# Designing a minibinder for a thiamine-binding protein domain

The target is a thiamine-binding protein domain-containing protein.

Target sequence: MTVIALLSVAPVIEGSMSGEVAKAVDALEDYDVEYETNPMGTVIEAESTDELFAAAQAAHEAVDADRVSTVLKIDDKRTRDESAAEKVDAVEDHLGRPARNSGDADDEDAE

Starting binder: SSLAEQQIRNALSNFRAGLEWLRRRADDDDGDDDDDEERLRIILRMFQDNFADQLIVALSAEQ

Structure prediction before any mutation:
């Protein structure tokens, strides 16, 4: 299962926030999450919400300010069926053949 | 208020830069992979919601 989130940790201060944001991003390194920072915040991917929430809490707590505004938005896709592949499988079950007209089946090994 | 105006300008600047960041990732996405497109749409919605929230917070700081 993959959880996608946007984490934005913003100290309520005048001037540049980048030093405190860097502390928040650095705190993510201690967790088993993948992340990429952008101007709106940090996009995080995790295998579970447990890991995600722990990482977000650590990032929030890493910021040293009198007031911190934090937004964590989570998209938790819980279905295991990679729907496209399973939909094709269901169509192929009804067809009784591959749902493709390529004569070259060897291409399926290309990644 | 100077603080609220600064926060609004920062939110606008970040949102513009975030959209550009997202555009570059969409341009670098070489595939027609539906999962990558869905992922980018999810992120775009997250940016929009975050931007709206930042504006609300800035206006509340006036009080």
């Amino acid at each position: 299962m993959t959880v996608i989130a946007l984490l934005s940790v913003a100290p309520v201060i005048e001037g540049s926030m980048s030093g405190e944001v860097a502390k928040a991003v650095d705190a993510l390194e201690d967790y088993d999450v993948e992340y990429e920072t952008n101007p709106m915040g940090t996009v995080i991917e995790a295998e579970s919400t447990d890991e995600l929430f722990a990482a977000a809490q650590a990032a929030h707590e890493a910021v040293d300010a009198d007031r911190v505004s934090t937004v964590l938005k989570i998209d938790d896709k819980r279905t295991r069926d990679e729907s496209a592949a399973e939909k094709v499988d269901a169509v192929e079950d009804h067809l009784g053949r591959p749902a493709r007209n390529s004569g070259d089946a060897d291409d399926e090994d290309a990644e | 208020s100077s603080l609220a105006e600064q926060q609004i300008r920062n939110a606008l600047s970040n949102f513009r830069a975030g959209l550009e960041w997202l555009r570059r990732r969409a341009d670098d996405d070489d595939g027609d992979d539906d999962d990558d497109e869905e992922r980018l749409r999810i992120i775009l919605r997250m940016f929009q919601d975050n931007f709206a929230d930042q504006l609300i917070v800035a206006l509340s700081a006036e009080q």

All structures and binding outcomes here come from a predictive model, not from measurements.

## The target's strands and the rim of the interface

Q: Binder R39, in helix 2, lies against target I4 and forms a salt bridge with target E45. Binder Q6 grazes target E14 and G15, and binder D53 grazes target V71. What does Q6→M + R39→Q + D53→E do?

A: Computed binding is about the same, so the starting design remains the running best. Q39 keeps the I4 contact and hydrogen-bonds to E45, which may stand in for the salt bridge. M6 and E53 hardly engage the target.

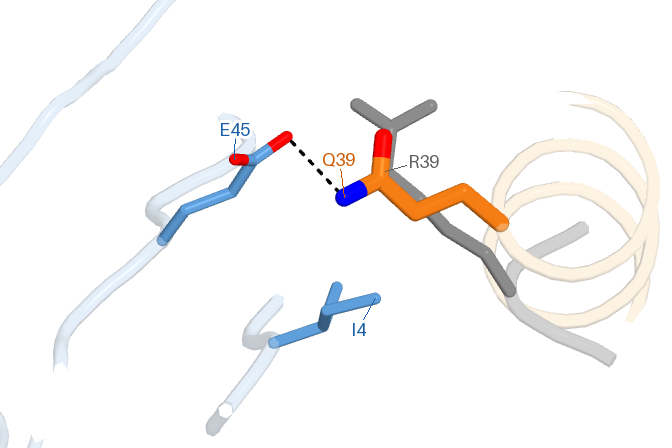
R39→Q beside target I4 and E45, with the old side chain gray, the new one orange and target residues blue. Dashes in these pictures mark polar contacts in a single prediction; the text follows the consensus of the predictions, so the two can differ.

Q: Binder N14 brushes target P39 and M40, binder R45 brushes target K73, and binder D35 has no lasting contact. How does N14→D + D35→L + R45→H fare?

A: It performs about equally in silico and is not kept. D14 rests on P39, H45 still only skims K73, and L35 finds no partner.

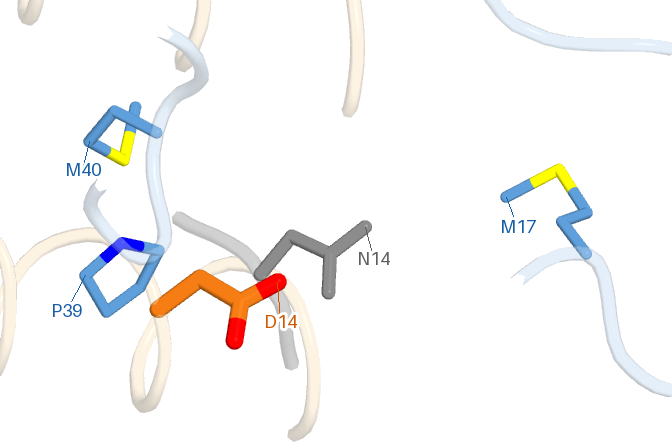
N14→D with target M17, P39 and M40.

Q: Binder M46, in helix 2, reaches across two target strands, touching I4, A5, L6, K73, I74 and D75. What happens with M46→V?

A: Computed binding goes down, and the mutation is dropped. The model cannot place this variant reliably. Valine is hydrophobic too, but it is short and branched, and probably cannot cover the surface that flexible methionine spans.

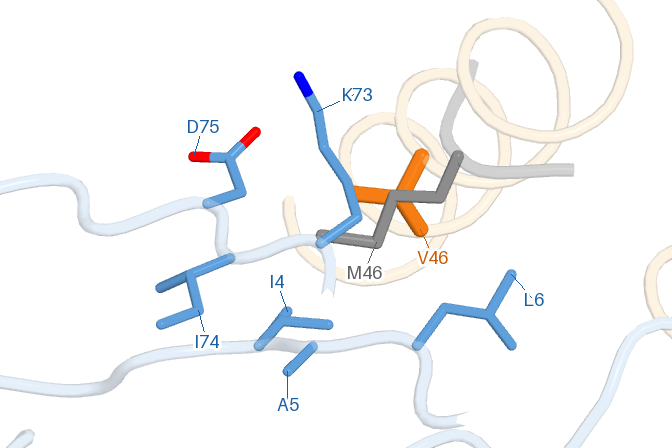
M46→V with target I4, A5, L6, K73, I74 and D75.

Q: Binder Q54, further along helix 2, lightly touches target S8. Does Q54→H matter?

A: The predicted effect is neutral, and the running best stands. H54 makes no stable contact, suggesting that the light touch contributes little.

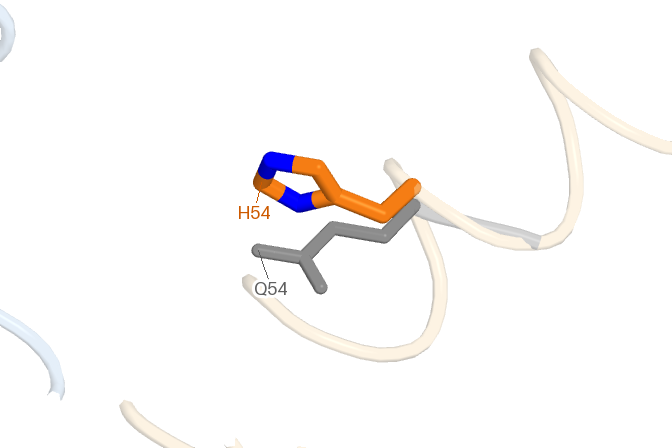
Q54→H, with the old binder overlaid on the new pose and no target residue near enough to draw.

Q: Binder R25, in helix 1, forms a salt bridge with target E36. What follows from R25→Y?

A: The variant is about level by the score and is set aside. Y25 loses the bridge and gains no contact, so this charge pair seems dispensable, perhaps because water competes for both partners.

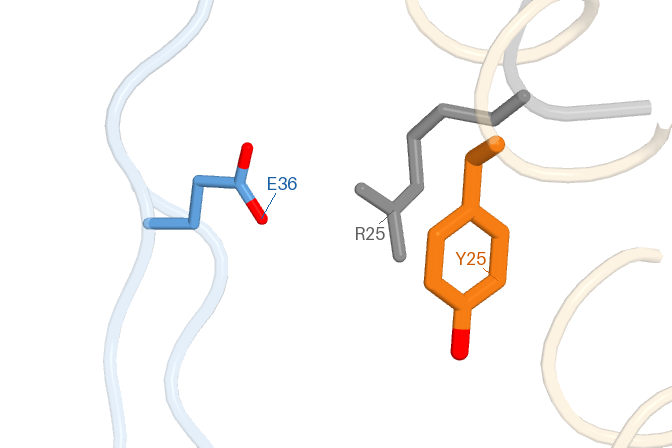
R25→Y with target E36.

## Around the target's P39–M40 loop

Q: Binder F15 presses against target M40, binder F51 grazes it, and binder R39 meets target I4 and E45. What does F15→T + R39→A + F51→D do?

A: The variant is far less likely to bind, by the model, and is discarded. No dependable pose emerges. Losing two aromatic rings may strip the cover from M40 or loosen the binder's core, while alanine cannot reach E45. The individual effects cannot be separated.

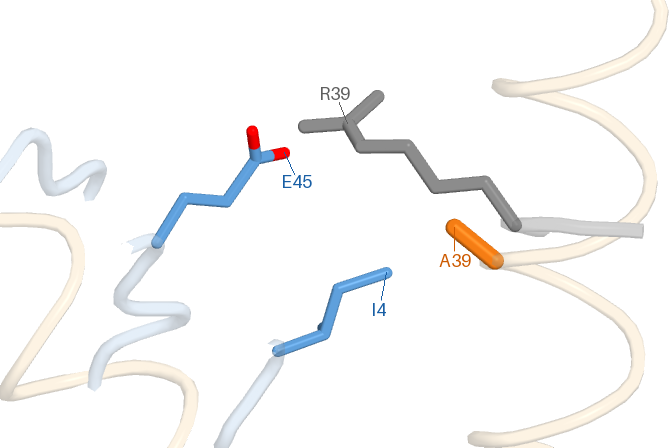
R39→A with target I4 and E45, the variant overlaid on the earlier design's pose.

Q: Besides binder F15 on target M40, binder G18 skims target P39 and M40, and binder I42 rests on target D75. How does F15→Y + G18→I + I42→R turn out?

A: It underperforms by a wide margin in silico, leaving the running best in place. Its placement is uncertain. Isoleucine may crowd the loop where glycine leaves room, or arginine may fit poorly despite the nearby aspartate, but neither is tested alone.

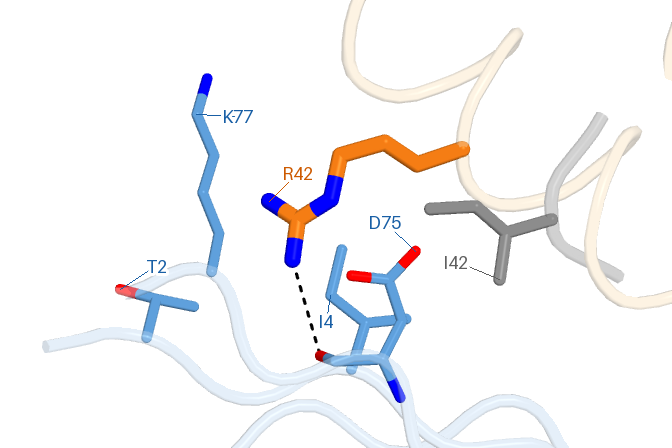
I42→R with target T2, I4, D75 and K77.

Q: Binder E62 sits in the terminal loop, without a lasting target contact. What about E62→A?

A: Computed binding holds steady, and the mutation is not adopted. A62 also stays clear of the target. Elsewhere, binder W21 gains contacts with target E36 and V43, and binder R25 with target E45, without predicted benefit.

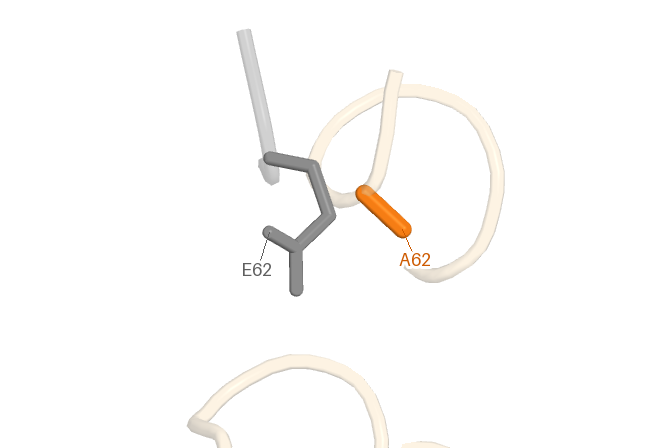
E62→A, with the old binder overlaid on the new pose and no target residue within drawing range.

Q: Binder A17, in helix 1, sits against target P39. What does A17→G bring?

A: The predicted effect is positive, and this variant becomes the running best. G17 only grazes P39, while binder W21 hydrogen-bonds to target E36, and binder W21 and F47 both reach target V43. Removing the methyl group may let the helix settle more comfortably. However, the same W21 contacts appear with E62→A, so they do not explain the gain by themselves.

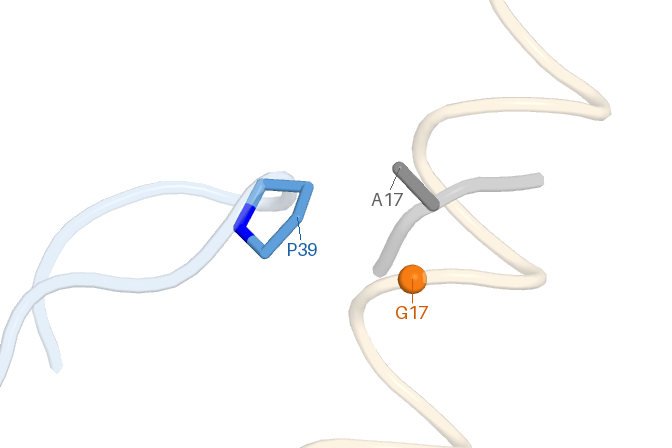
A17→G beside target P39.

Q: Binder G17 now skims target P39, and binder F47 nestles among target L6, N38, M40 and V43. What is the effect of G17→I + F47→T?

A: Computed binding goes down sharply, so neither mutation is kept. The model finds no convincing pose. Isoleucine could collide with P39, and small, polar threonine could leave the largely hydrophobic patch unfilled; either might be responsible.

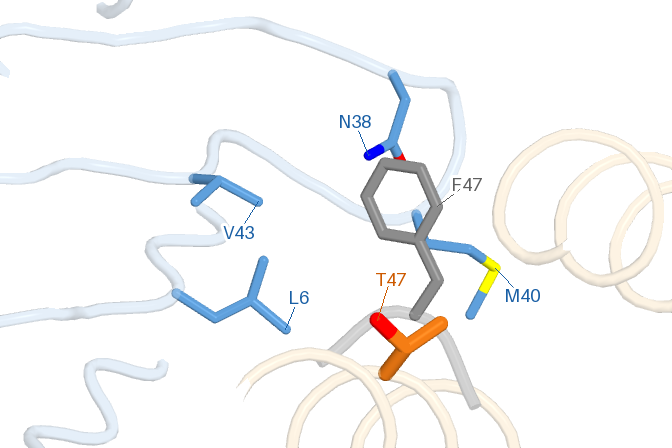
F47→T with target L6, N38, M40 and V43.

Q: Binder D49 forms a salt bridge with target K73, while binder R24 has no regular partner on the target. How does R24→Q + D49→N compare?

A: It is about as likely to bind, by the model, and the running best is unchanged. N49 still leans on K73 without the charge pairing, and Q24 stays uninvolved. This salt bridge also appears optional.

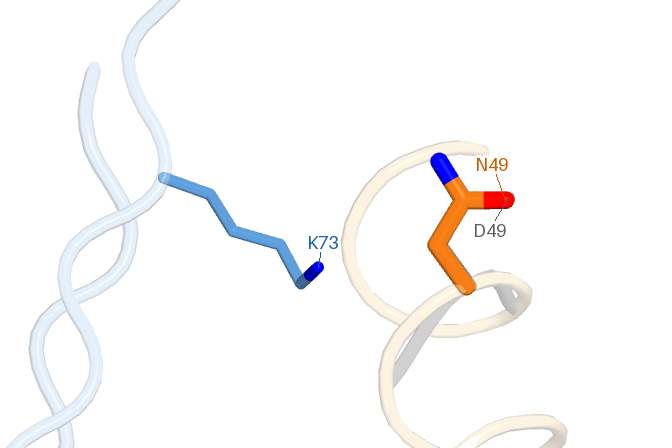
D49→N with target K73.

Q: The same two kinds of position come next: binder R24, without target contact, and binder F47, on target L6, N38, M40 and V43. What does R24→Y + F47→K do?

A: The variant is far inferior by the score and is dropped, with no reliable pose to inspect. Burying a lysine charge among hydrophobic side chains is a plausible cause, although Y24 cannot be ruled out.

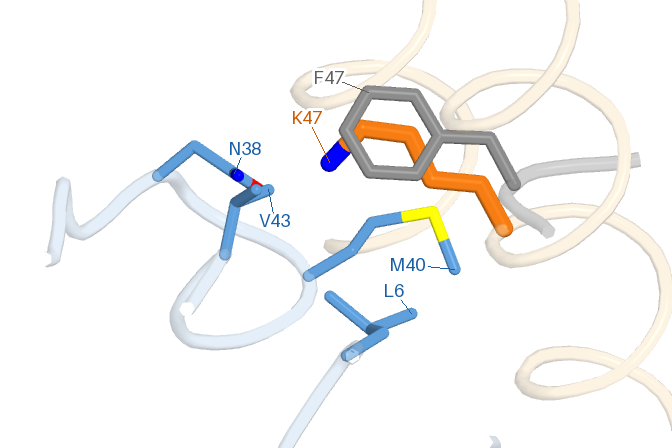
F47→K with target L6, N38, M40 and V43.

## Along the binder's helices

Q: In the running best, binder Q6, Q7 and I8, near the start of helix 1, make no lasting target contacts. What comes of Q6→S + Q7→F + I8→R?

A: It outperforms by a large margin in silico and becomes the running best. The pose shifts. F7 lies on target A10 and V12, S6 touches target E14 and hydrogen-bonds to the target G15 backbone, and R8 makes no steady contact. Binder S2 hydrogen-bonds to target E14 and binder L3 meets target V12 and I13, while binder I42 loses target I4 and binder F47 loses target V43.

The helix probably gains a second anchor on this loop, with an aromatic ring covering nonpolar side chains and a small hydroxyl reaching the backbone. The credit belongs to the three mutations together.

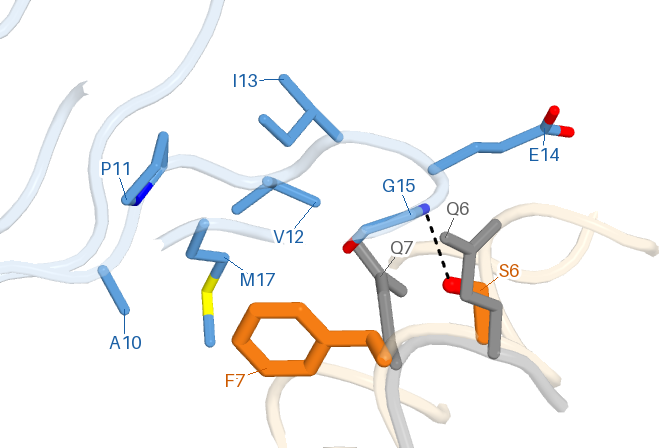
Q7→F and Q6→S with target A10 through G15 and M17, the old binder overlaid on the new pose.

Q: Binder E20, in helix 1, has no stable contact with the target. What does E20→R do?

A: The predicted effect is strongly negative, and E20 stays. The model can no longer dock the binder with confidence. The contacts do not explain this; reversing the charge might disturb the binder's own helices.

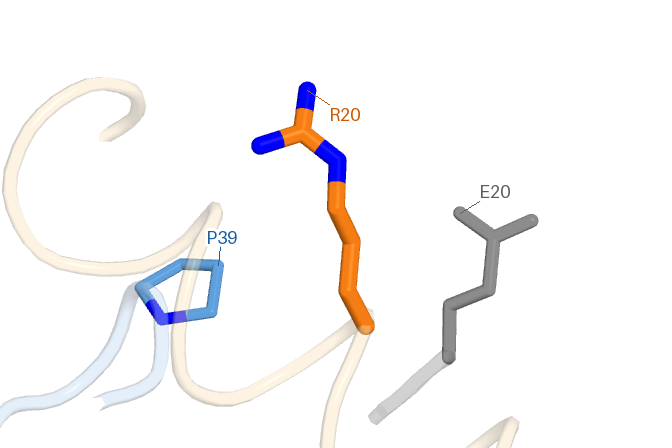
E20→R near target P39, the variant overlaid on the earlier design's pose.

Q: Binder F15 still rests on target M40. What happens with F15→Y alone?

A: Computed binding barely moves, so F15 is retained. Y15 keeps the M40 contact, suggesting that either ring serves. This points toward G18→I or I42→R as the trouble in the earlier combination, though the surrounding design has since changed.

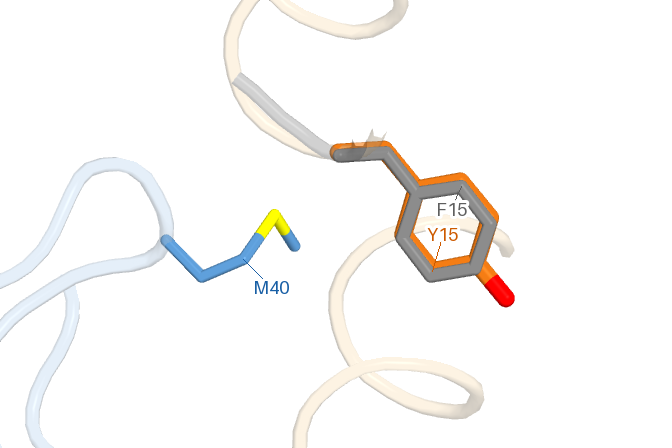
F15→Y with target M40.

Q: Binder R25 pairs with target E36. Binder N50 touches target L6 and M40, and hydrogen-bonds to target S8 and the M40 backbone. How does R25→K + N50→V fare?

A: The variant is superior by the score and becomes the running best. K25 preserves the salt bridge. V50 gives up the hydrogen bonds but keeps L6 and M40 and adds target V71, while binder D49 gains packing against target K73. A nonpolar side chain plausibly suits this hydrophobic spot better, although neither mutation is isolated.

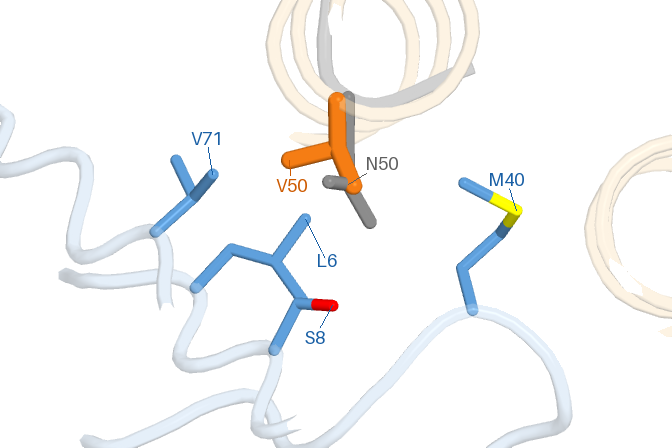
N50→V with target L6, S8, M40 and V71.

## What the target wants from a binder

The best design overall carries Q6→S + Q7→F + I8→R + A17→G + R25→K + N50→V. It is far more likely to bind than the starting design, by the model, and its interface is predicted with confidence.

Final binder: SSLAESFRRNALSNFRGGLEWLRRKADDDDGDDDDDEERLRIILRMFQDVFADQLIVALSAEQ

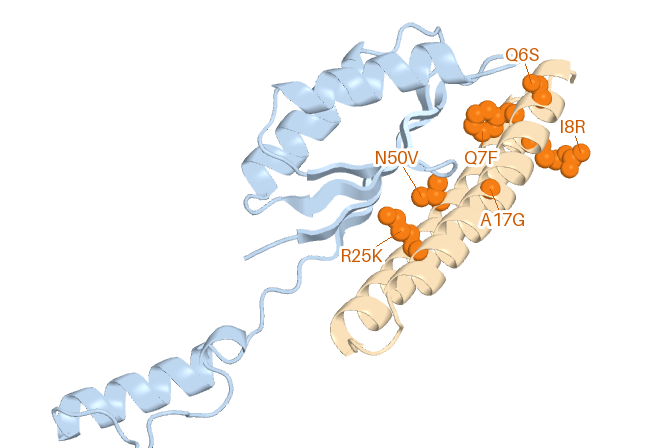
The final complex, with the target pale blue, the binder pale orange and side chains that differ from the start as orange spheres.

The predictions favor a hydrophobic center on the target's strands and M40. Binder position 46 suits a long, flexible methionine spanning target I4–L6 and K73–D75. Variants tested together with other mutations support phenylalanine at binder position 47, valine at 50 and an aromatic ring at 15. Beside target P39, glycine is preferred to alanine at binder position 17.

They also favor a second foothold on the target's A10–G15 stretch, made by binder L3 and F7 for packing and binder S2 and S6 for hydrogen bonds. The salt bridges to target E36, E45 and K73 each appear replaceable.

The clearest changes to avoid are valine at binder position 46 and arginine at 20. With less certainty, because they come in combinations, the predictions also disfavor polar or charged replacements for binder F15, F47 and F51, bulky residues at 17 and 18, alanine at 39 and arginine at 42.